# Reading a Binder Interface on a Hemerythrin Domain-Containing Protein

## The target and its site

What are we trying to bind? The target is a hemerythrin domain-containing protein from a Rhodocyclaceae bacterium; proteins of this family are known for helical bundles that can hold iron.

Target sequence: MFRPAIDPMRLPSVGDEKLDAQHRVLLQLGLEASTELGHTFDRSAHRLLNNLVEAIEDHFETEERKLAAVGYPDLDAHRQLHLEVQEKVADLLLNASLGNCSPVEITKLVLNWVEDHVRNADLPYAEFLERAHRACETV

The binder is an 89-residue minibinder, and it is the first template.

Starting binder sequence: MEEEEIEREIEYIRRLLRKIEILIIEFRDIEKELEEIKEEIERKLKKSKSLDELVDLRREALKILLRPFKKVLRLKEEAEERKEKEKGQ

Backbone model:
């Protein structure tokens, strides 16, 4: 029963429609790359990896901005997790430019990271977002 | 405690700068443009005084490393456009 861990529709909601959609896009892009990419960096590999990197950057900016806007107290720790994975992806891209890394290694890192991050790092902020939303409505 | 975090962020940025040096070697035809970007990051590092500024600078450095083909291609296009303007004007 391998499908549930990879199914984008099985990711838990964090209570924000845009963030949930971005989580699904990241997983979908990773799955598409894992099925389409071979072991060489051709034009298709460059396109898919650039799309994935761009989606990651856009998502982190959106998520961090929303968390900052509501004063999420663990935002600094959350940013560190984002920076850590971005550097890991950057290292793989640098190794790829030197001929020392395949496209599948980058895709595998991103896929494993997205699901673990949403479940373990993002879900904790969901309750805070909900409480902050209600506090703003009553004040 | 914040001083320890600041020193850690500075070391992270220095590590990223060393990786940008590797890019400079790999992409020789835009070496000058990449060196200018590296020097700007170094200048900002000297001026940065808060953790938030350092985290932002770390992300700025990562943007160069995360898009080696797309960012570098854009820098090559800009350099070619400048050279054409010198010839055509």
């Amino acid at each position: 029963m391998f499908r549930p861990a990879i199914d984008p529709m099985r990711l838990p909601s964090v209570g924000d429609e845009k963030l949930d959609a971005q989580h699904r896009v990241l997983l979908q892009l990773g799955l598409e790359a894992s099925t389409e990419l071979g072991h060489t960096f051709d034009r298709s590999a460059h396109r898919l990896l650039n799309n994935l990197v761009e989606a990651i950057e856009d998502h982190f900016e959106t998520e961090e901005r929303k968390l900052a806007a509501v004063g999420y107290p663990d935002l600094d720790a959350h940013r560190q997790l984002h920076l850590e994975v971005q550097e890991k992806v950057a290292d793989l891209l640098l190794n790829a430019s030197l001929g020392n890394c395949s496209p599948v290694e980058i895709t595998k890192l991103v896929l494993n990271w997205v699901e673990d991050h949403v479940r373990n790092a993002d879900l904790p902020y969901a309750e805070f977002l909900e409480r902050a939303h209600r506090a703003c409505e009553t004040v | 405690m914040e001083e320890e975090e600041i020193e850690r962020e500075i070391e992270y940025i220095r590590r990223l700068l060393r990786k940008i040096e590797i890019l400079i070697i790999e992409f020789r035809d835009i070496e000058k443009e990449l060196e200018e970007i590296k020097e700007e990051i170094e200048r900002k590092l000297k001026k940065s005084k808060s953790l938030d500024e350092l985290v932002d600078l770390r992300r700025e450095a990562l943007k160069i490393l995360l898009r080696p083909f797309k960012k570098v291609l854009r820098l090559k296009e800009e350099a070619e456009e400048r050279k054409e303007k010198e010839k055509g004007q």

Every structure and every outcome discussed here is computed; none has been measured.

Two binder helices, the first and the third, face the target. The target offers them acidic residues (Glu64, Glu87, Asp91), polar Gln80, and greasy ones (Leu83, Val89, Ala90, Leu94). In the starting model, binder Arg15 and Lys19 pair with target Glu87, Lys19 also with Asp91, and binder Arg59 with Glu64. Binder Leu62 and Leu66 supply greasy contact.

## Along the first and third helices

Step 1. Categorise Tyr12Leu and Leu23Tyr on helix 1 with Lys63Glu on helix 3: affinity-enhancing, affinity-reducing, or affinity-neutral?

Result: Predicted affinity-reducing, plainly so; the template stays. Tyr12 only grazes target Gln80, and Leu12 loses even that. Tyr23 packs more firmly on target Leu94, but binder Ile22 lets go of it. Glu63 comes near target Glu57, and like charges probably don't help. The three swaps can't be separated.

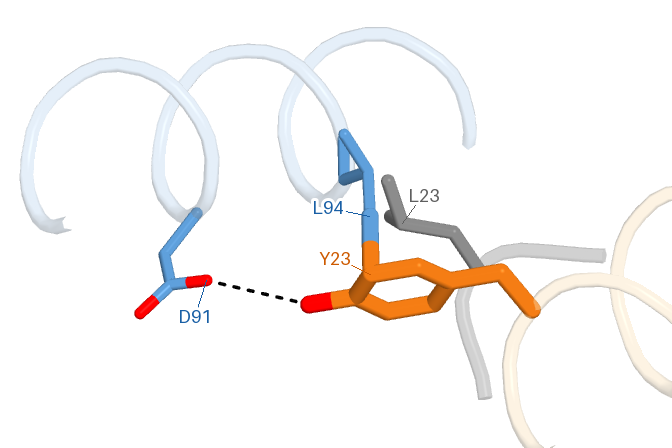
Leu23Tyr with target Asp91 and Leu94: old side chain gray, new one orange, target residues blue, old binder laid onto the new pose. Here and below, any dashes link polar atoms that lie close in one sampled model; some don't hold up in repeat predictions, and the text doesn't count them.

Step 2. Does the Phe69Leu and Lys70Arg variant, both swaps on helix 3, enhance binding to the target?

Result: No, predicted binding is about unaltered, and the template stays. Phe69 has no steady partner, whereas Leu69 packs on target Ala90, Leu93 and Leu94. Lys70 barely meets target Asn50 and Glu54; Arg70 forms a salt bridge with Glu54 and packs on Val53. The added contacts don't explain why the ranking hardly moves.

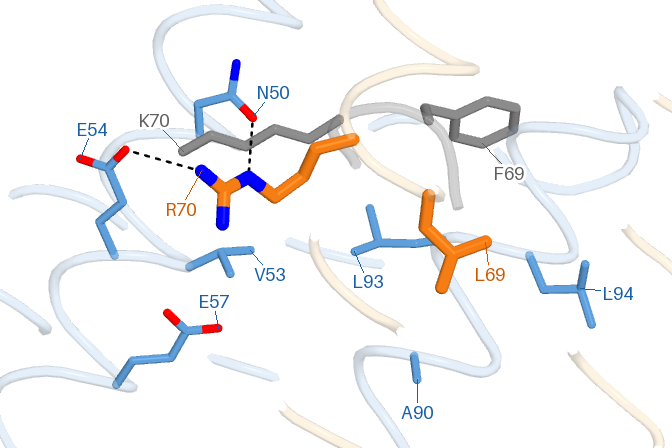
Lys70Arg and Phe69Leu beside target Asn50, Val53, Glu54, Glu57, Ala90, Leu93 and Leu94, with the old binder laid onto the new pose.

Step 3. For the Val55Pro, Arg58Gln and Phe69Trp variant, all on helix 3, which way does binding go?

Result: Sharply downward, by prediction; the template stays. Val55 brushes target Arg79, Gln80 and Leu83, and Arg58 hydrogen-bonds to Gln80 and packs on Leu83. The variant has no reliably modelled position on the target, so its new contacts can't be read. Proline fits poorly inside a helix, which may contribute.

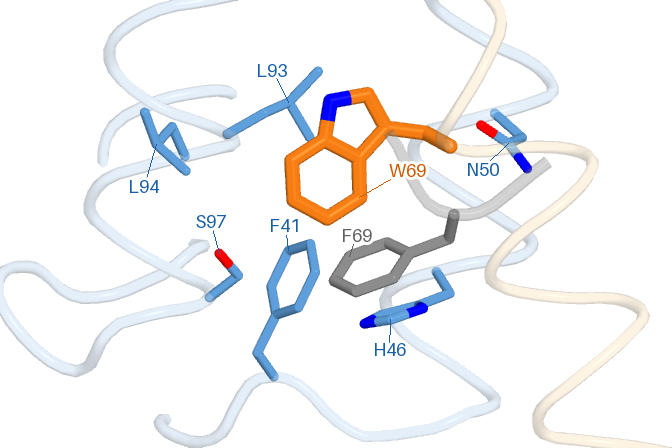
Phe69Trp with target Phe41, His46, Asn50, Leu93, Leu94 and Ser97.

Step 4. Do Lys70Arg and Lys76Arg, on helix 3, compromise recognition of the target?

Result: No, recognition is predicted to be about unaffected, and the template stays. Arg70 packs on target Asn50, where Lys70 made only fleeting contact. Position 76 has no steady partner before or after. Both swaps keep the positive charge, which may be why so little changes.

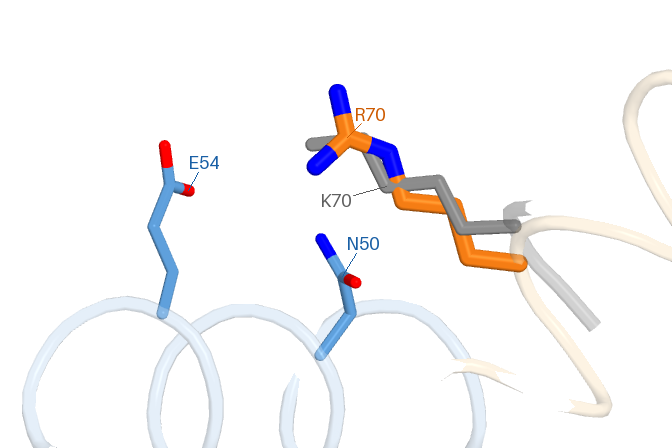
Lys70Arg with target Asn50 and Glu54.

## The acidic pair and the greasy patch beside it

Step 5. Lys19Phe on helix 1 with Phe69Leu on helix 3: keep or toss, binding-wise?

Result: Toss; predicted binding worsens greatly, and the template stays. Lys19 holds salt bridges with target Glu87 and Asp91. Phenylalanine has no charge to replace them, a likely cost. The variant's placement is too uncertain to show what Phe19 does instead. Leu69 was tolerated beside Arg70 in step 2, so suspicion leans towards position 19, without proof.

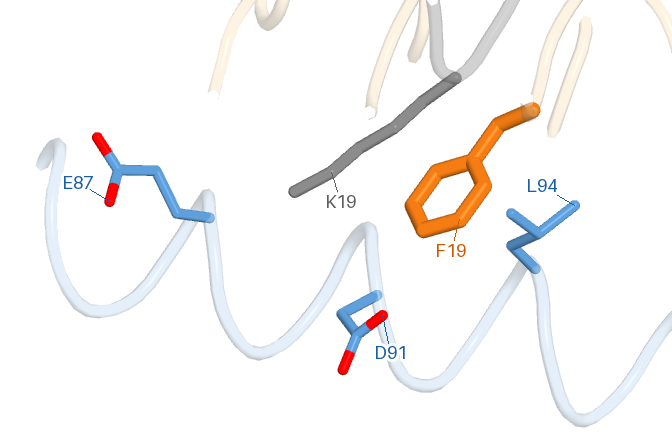
Lys19Phe with target Glu87, Asp91 and Leu94.

Step 6. Please excuse the basic question, but what do Tyr12Trp on helix 1 and Leu66Val and Arg67Ala on helix 3 do to affinity for the target?

Result: They reduce it greatly, by prediction; the template stays. Trp12 loses the faint touch on target Gln80. Leu66 packs on target Val89 and Ala90; the smaller Val66 keeps Ala90, drops Val89 and meets Val53 and Leu93. Position 67 has no steady partner either way. These contacts don't account for so large a fall.

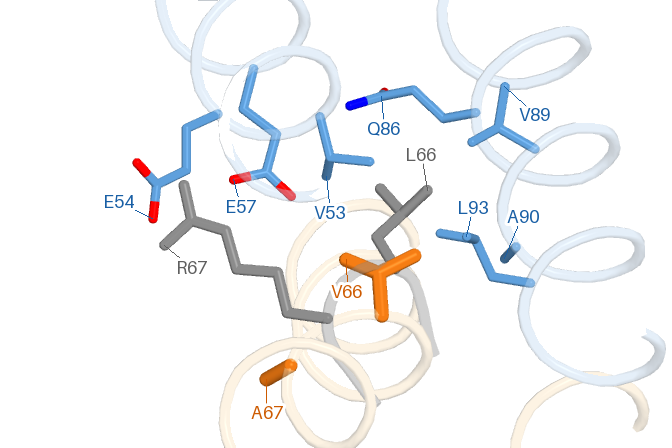
Leu66Val and Arg67Ala with target Val53, Glu54, Glu57, Gln86, Val89, Ala90 and Leu93.

Step 7. Categorise Arg58Phe, Leu65Thr and Phe69Tyr, all on helix 3: affinity-enhancing, affinity-reducing, or affinity-neutral?

Result: Predicted strongly affinity-reducing; the template stays. Arg58 hydrogen-bonds to target Gln80 and packs on Leu83, while Leu65 just grazes Ala90. No dependable pose shows the replacements at work. Phe58 can't make a side-chain hydrogen bond, one plausible loss among three swaps.

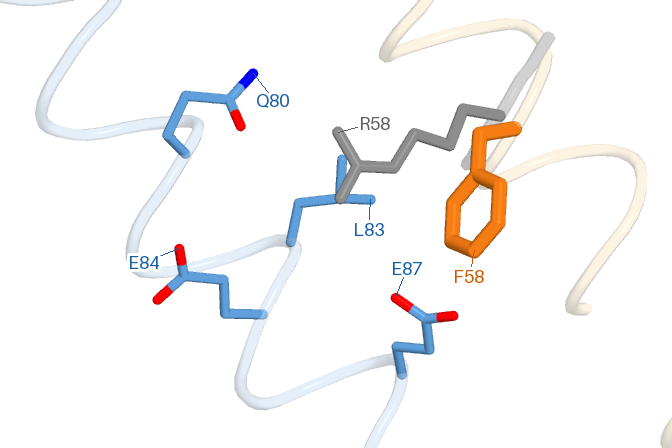
Arg58Phe with target Gln80, Leu83, Glu84 and Glu87.

Step 8. Does the Leu66Phe and Phe69Arg variant, both swaps on helix 3, enhance binding to the target?

Result: Yes, it is predicted to bind better, and it becomes the template. Phe66 keeps target Val89 and Ala90 and adds Val53, Ile56, Glu57 and Gln86; a larger aromatic side chain probably fills this patch better. Arg69 packs on target Ser97 and its backbone hydrogen-bonds there. Binder Pro68 now meets target Phe41 and His46. The gain belongs to the pair.

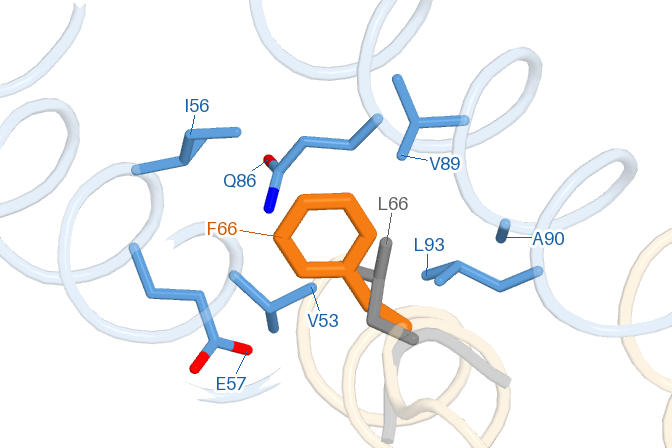
Leu66Phe with target Val53, Ile56, Glu57, Gln86, Val89, Ala90 and Leu93.

Step 9. For the variant with Phe27Ile, in the loop after helix 1, and Arg69Leu on helix 3, which way does binding go?

Result: Far downward, by prediction; the template stays. Phe27 packs on target Leu94, Ser97 and Leu98, and Arg69 on Ser97. The new side chains can't be placed with confidence. Isoleucine lacks the aromatic ring, which may matter here, but the swaps aren't separated.

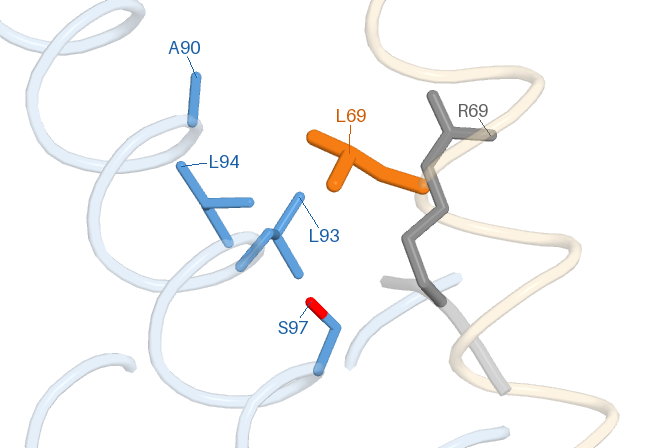
Arg69Leu with target Ala90, Leu93, Leu94 and Ser97.

## Back to the acidic pair

Step 10. Do Lys19Phe on helix 1 and Glu81Asp on helix 3 compromise recognition of the target?

Result: Yes, recognition is predicted to be badly compromised; the template stays. Lys19 again pairs with target Glu87 and Asp91, and Phe19 can't. Glu81 has no steady partner in this template, and Asp81 keeps its charge, so position 19 looks the likelier culprit. No trustworthy pose confirms it.

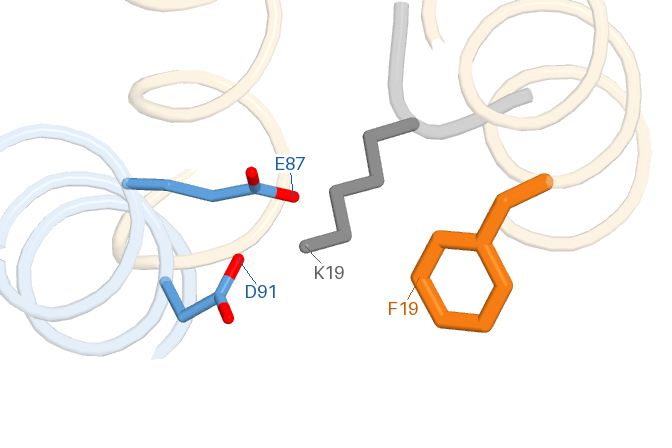
Lys19Phe with target Glu87 and Asp91, the variant laid onto the earlier design's pose.

Step 11. Lys19Phe on helix 1 with Lys70Arg and Lys76Arg on helix 3: keep or toss, binding-wise?

Result: Toss; predicted binding worsens greatly, and the template stays. Lys70 packs on target His46 and Lys76 hydrogen-bonds to the backbone of Phe41. The two arginine swaps made little difference together in the earlier template, so losing the charge at 19 is again the leading suspect. The variant's own contacts remain unclear.

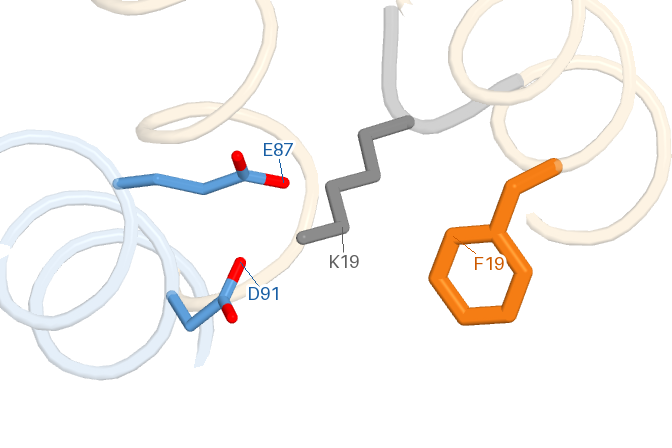
Lys19Phe with target Glu87 and Asp91, the variant laid onto the earlier design's pose.

Step 12. Please excuse the basic question, but what do Lys19Glu and Leu23Ala on helix 1 and Lys71Arg on helix 3 do to affinity for the target?

Result: They reduce it greatly, by prediction; the template stays. Glu19 would put negative charge where Lys19 pairs with target Glu87 and Asp91, so repulsion is a reasonable inference. Leu23 packs on target Leu94, and Lys71 only brushes Ser97 and Leu98. The modelled pose is too doubtful to apportion blame.

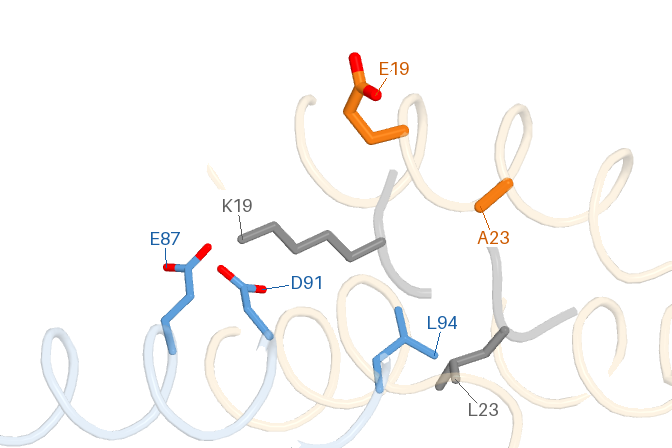
Lys19Glu and Leu23Ala with target Glu87, Asp91 and Leu94, the variant laid onto the earlier design's pose.

## Around Leu83 and Glu87

Step 13. Categorise Leu23Met on helix 1 with Arg59Asn and Pro68Met on helix 3: affinity-enhancing, affinity-reducing, or affinity-neutral?

Result: Predicted strongly affinity-reducing; the template stays. Arg59 pairs with target Glu64, packs on Leu83 and hydrogen-bonds to Gln86. Pro68 packs on Phe41, His46, Asn50 and neighbours, and Leu23 on Leu94. Uncharged Asn59 can't form the salt bridge, a probable cost. With no firm pose, the swaps stay entangled.

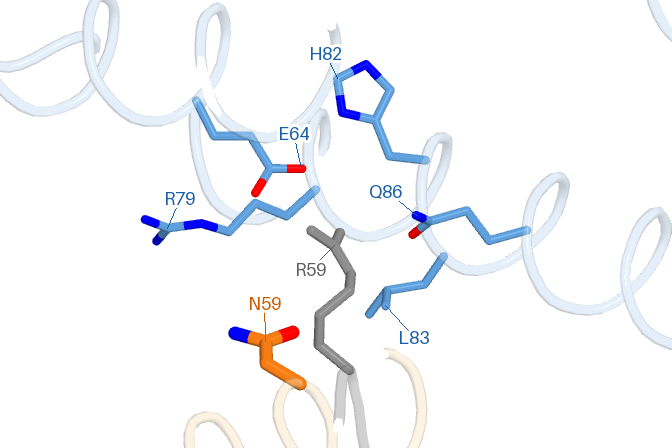
Arg59Asn with target Glu64, Arg79, His82, Leu83 and Gln86.

Step 14. Does the variant with Leu16Arg on helix 1 and Leu62Met on helix 3 enhance binding to the target?

Result: No, it is predicted to reduce binding greatly; the template stays. Leu16 packs on target Glu87, and Leu62 on Leu83, Gln86 and Glu87. Arg16 could in principle attract Glu87, yet no reliable pose shows it doing so. The known contacts don't explain the size of the drop.

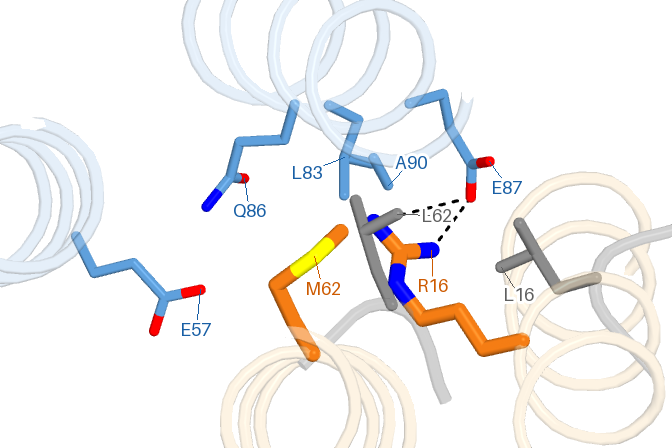
Leu62Met and Leu16Arg with target Glu57, Leu83, Gln86, Glu87 and Ala90.

## The far end of the third helix

Step 15. For the Arg69Leu, Lys70Arg and Glu77Met variant, all on helix 3, which way does binding go?

Result: Upward; binding is predicted to improve, and this becomes the template. Leu69 trades Ser97 for target Ala90, Leu93 and Leu94. Arg70 gains a salt bridge with Glu54 and a hydrogen bond to Asn50. Met77 gives up Glu77's salt bridge with target Arg43 but packs on Phe41, Asp42 and His46. The pose shifts too, so the credit is shared; better greasy matching is one plausible reason.

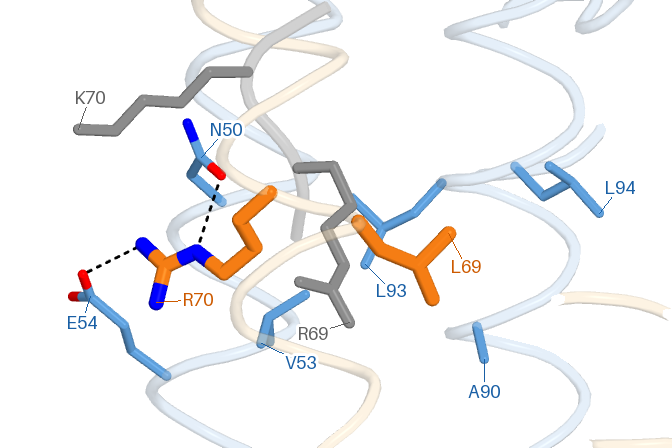
Arg69Leu and Lys70Arg with target Asn50, Val53, Glu54, Ala90, Leu93 and Leu94, the old binder laid onto the new pose.

Step 16. Do Glu26Trp on helix 1 and Glu81Arg on helix 3 compromise recognition of the target?

Result: Yes, recognition is predicted to be plainly compromised; the template stays. Trp26 packs on target Leu98, just as Glu26 does. Glu81 now holds a salt bridge with target Arg43, and Arg81 sets like charge against it, a likely penalty. Binder Leu73 also loses its backbone hydrogen bond to Ser97.

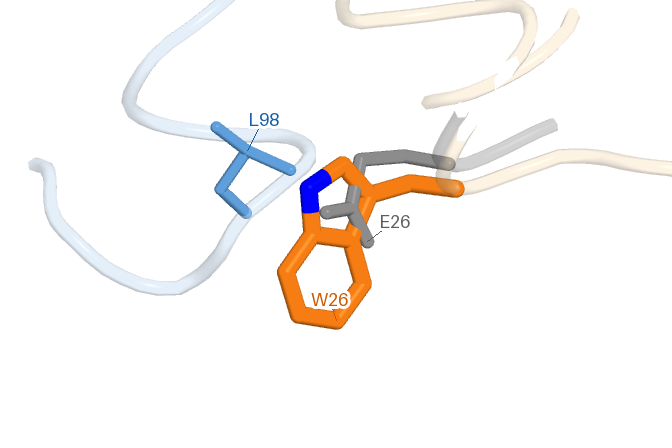
Glu26Trp with target Leu98.

## Both helices together

Step 17. Glu9Arg on helix 1 with Arg59Leu and Glu81Lys on helix 3: keep or toss, binding-wise?

Result: Toss; predicted binding worsens greatly, and the template stays. Glu9 loses its hydrogen bond to target Gln80, Arg59 its salt bridge with Glu64, and Glu81 its salt bridge with Arg43. Leu59 still packs on Leu83, and binder Arg58 picks up Glu87. The lost polar pairings probably outweigh that.

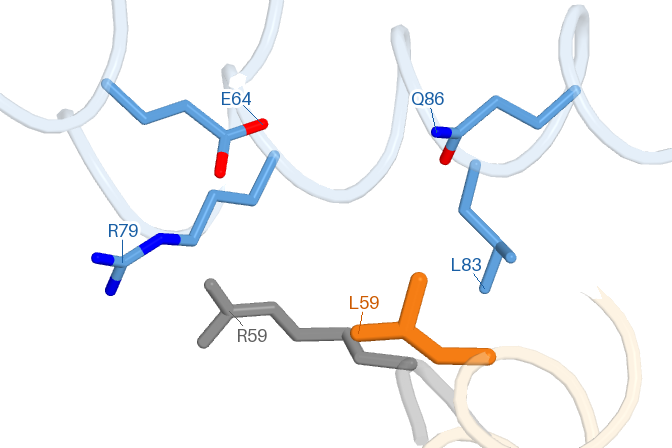
Arg59Leu with target Glu64, Arg79, Leu83 and Gln86.

Step 18. Please excuse the basic question, but what do Leu16Tyr on helix 1 and Leu69Glu on helix 3 do to affinity for the target?

Result: They reduce it greatly, by prediction; the template stays. Tyr16 keeps packing on target Glu87 and adds a hydrogen bond. Glu69 keeps Leu93 and Leu94, loses Ala90, and hydrogen-bonds to the backbone of Leu94. A charged side chain probably suits this greasy patch poorly, though the swaps came together.

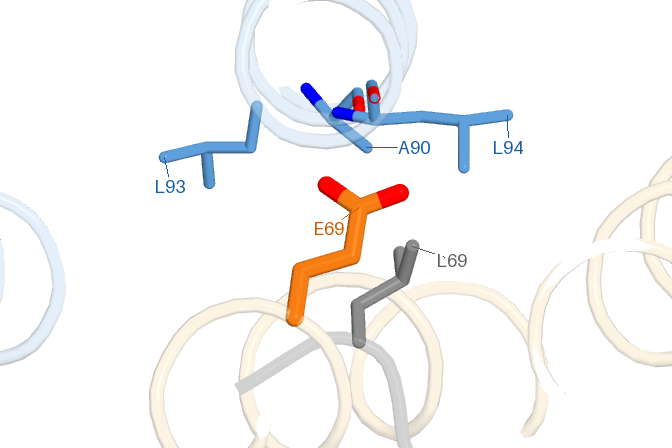
Leu69Glu with target Ala90, Leu93 and Leu94.

The best design overall is therefore the template set in step 15. It differs from the start by Leu66Phe, Phe69Leu, Lys70Arg and Glu77Met.

Best binder sequence: MEEEEIEREIEYIRRLLRKIEILIIEFRDIEKELEEIKEEIERKLKKSKSLDELVDLRREALKILFRPLRKVLRLKMEAEERKEKEKGQ

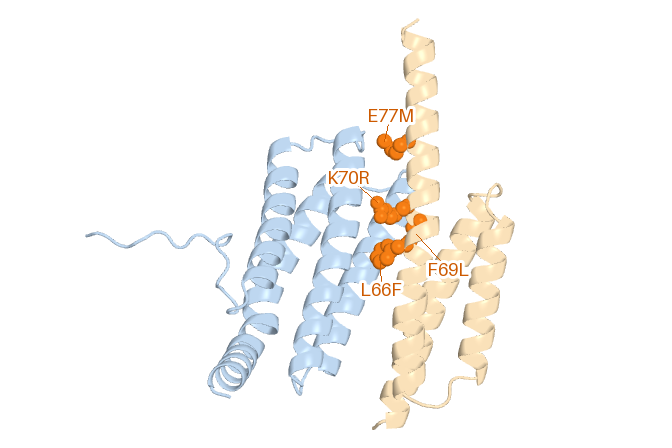
The whole complex, target pale blue and binder pale orange, with the side chains that differ from the start as orange spheres.

## What this target wants from a binder

Which binder positions carry the interface? On helix 1, the predictions favor a positive charge at 19, facing target Glu87 and Asp91. Phenylalanine there, three times, and glutamate, once, all accompany large losses, though never alone. Leucine is favored at 16 and 23, and phenylalanine at 27 in the loop; every replacement tried there came with a loss, always in company.

On helix 3, the predictions favor arginine at 58 and 59, for target Gln80 and Glu64, and leucine at 62. Position 66 favors a large aromatic side chain against Val53, Val89 and Ala90. Leucine at 69, arginine at 70 and methionine at 77 do well together. Leucine 69 and arginine 70 made little difference as a pair on the starting design, so their value seems to depend on their surroundings.

What should be avoided? The predictions disfavor negative charge beside Glu87 and Asp91, and positive charge at 81 near target Arg43. They also give reason for caution about glutamate at 69 and proline within helix 3. Because every step combined swaps, these are preferences to test singly, not settled rules.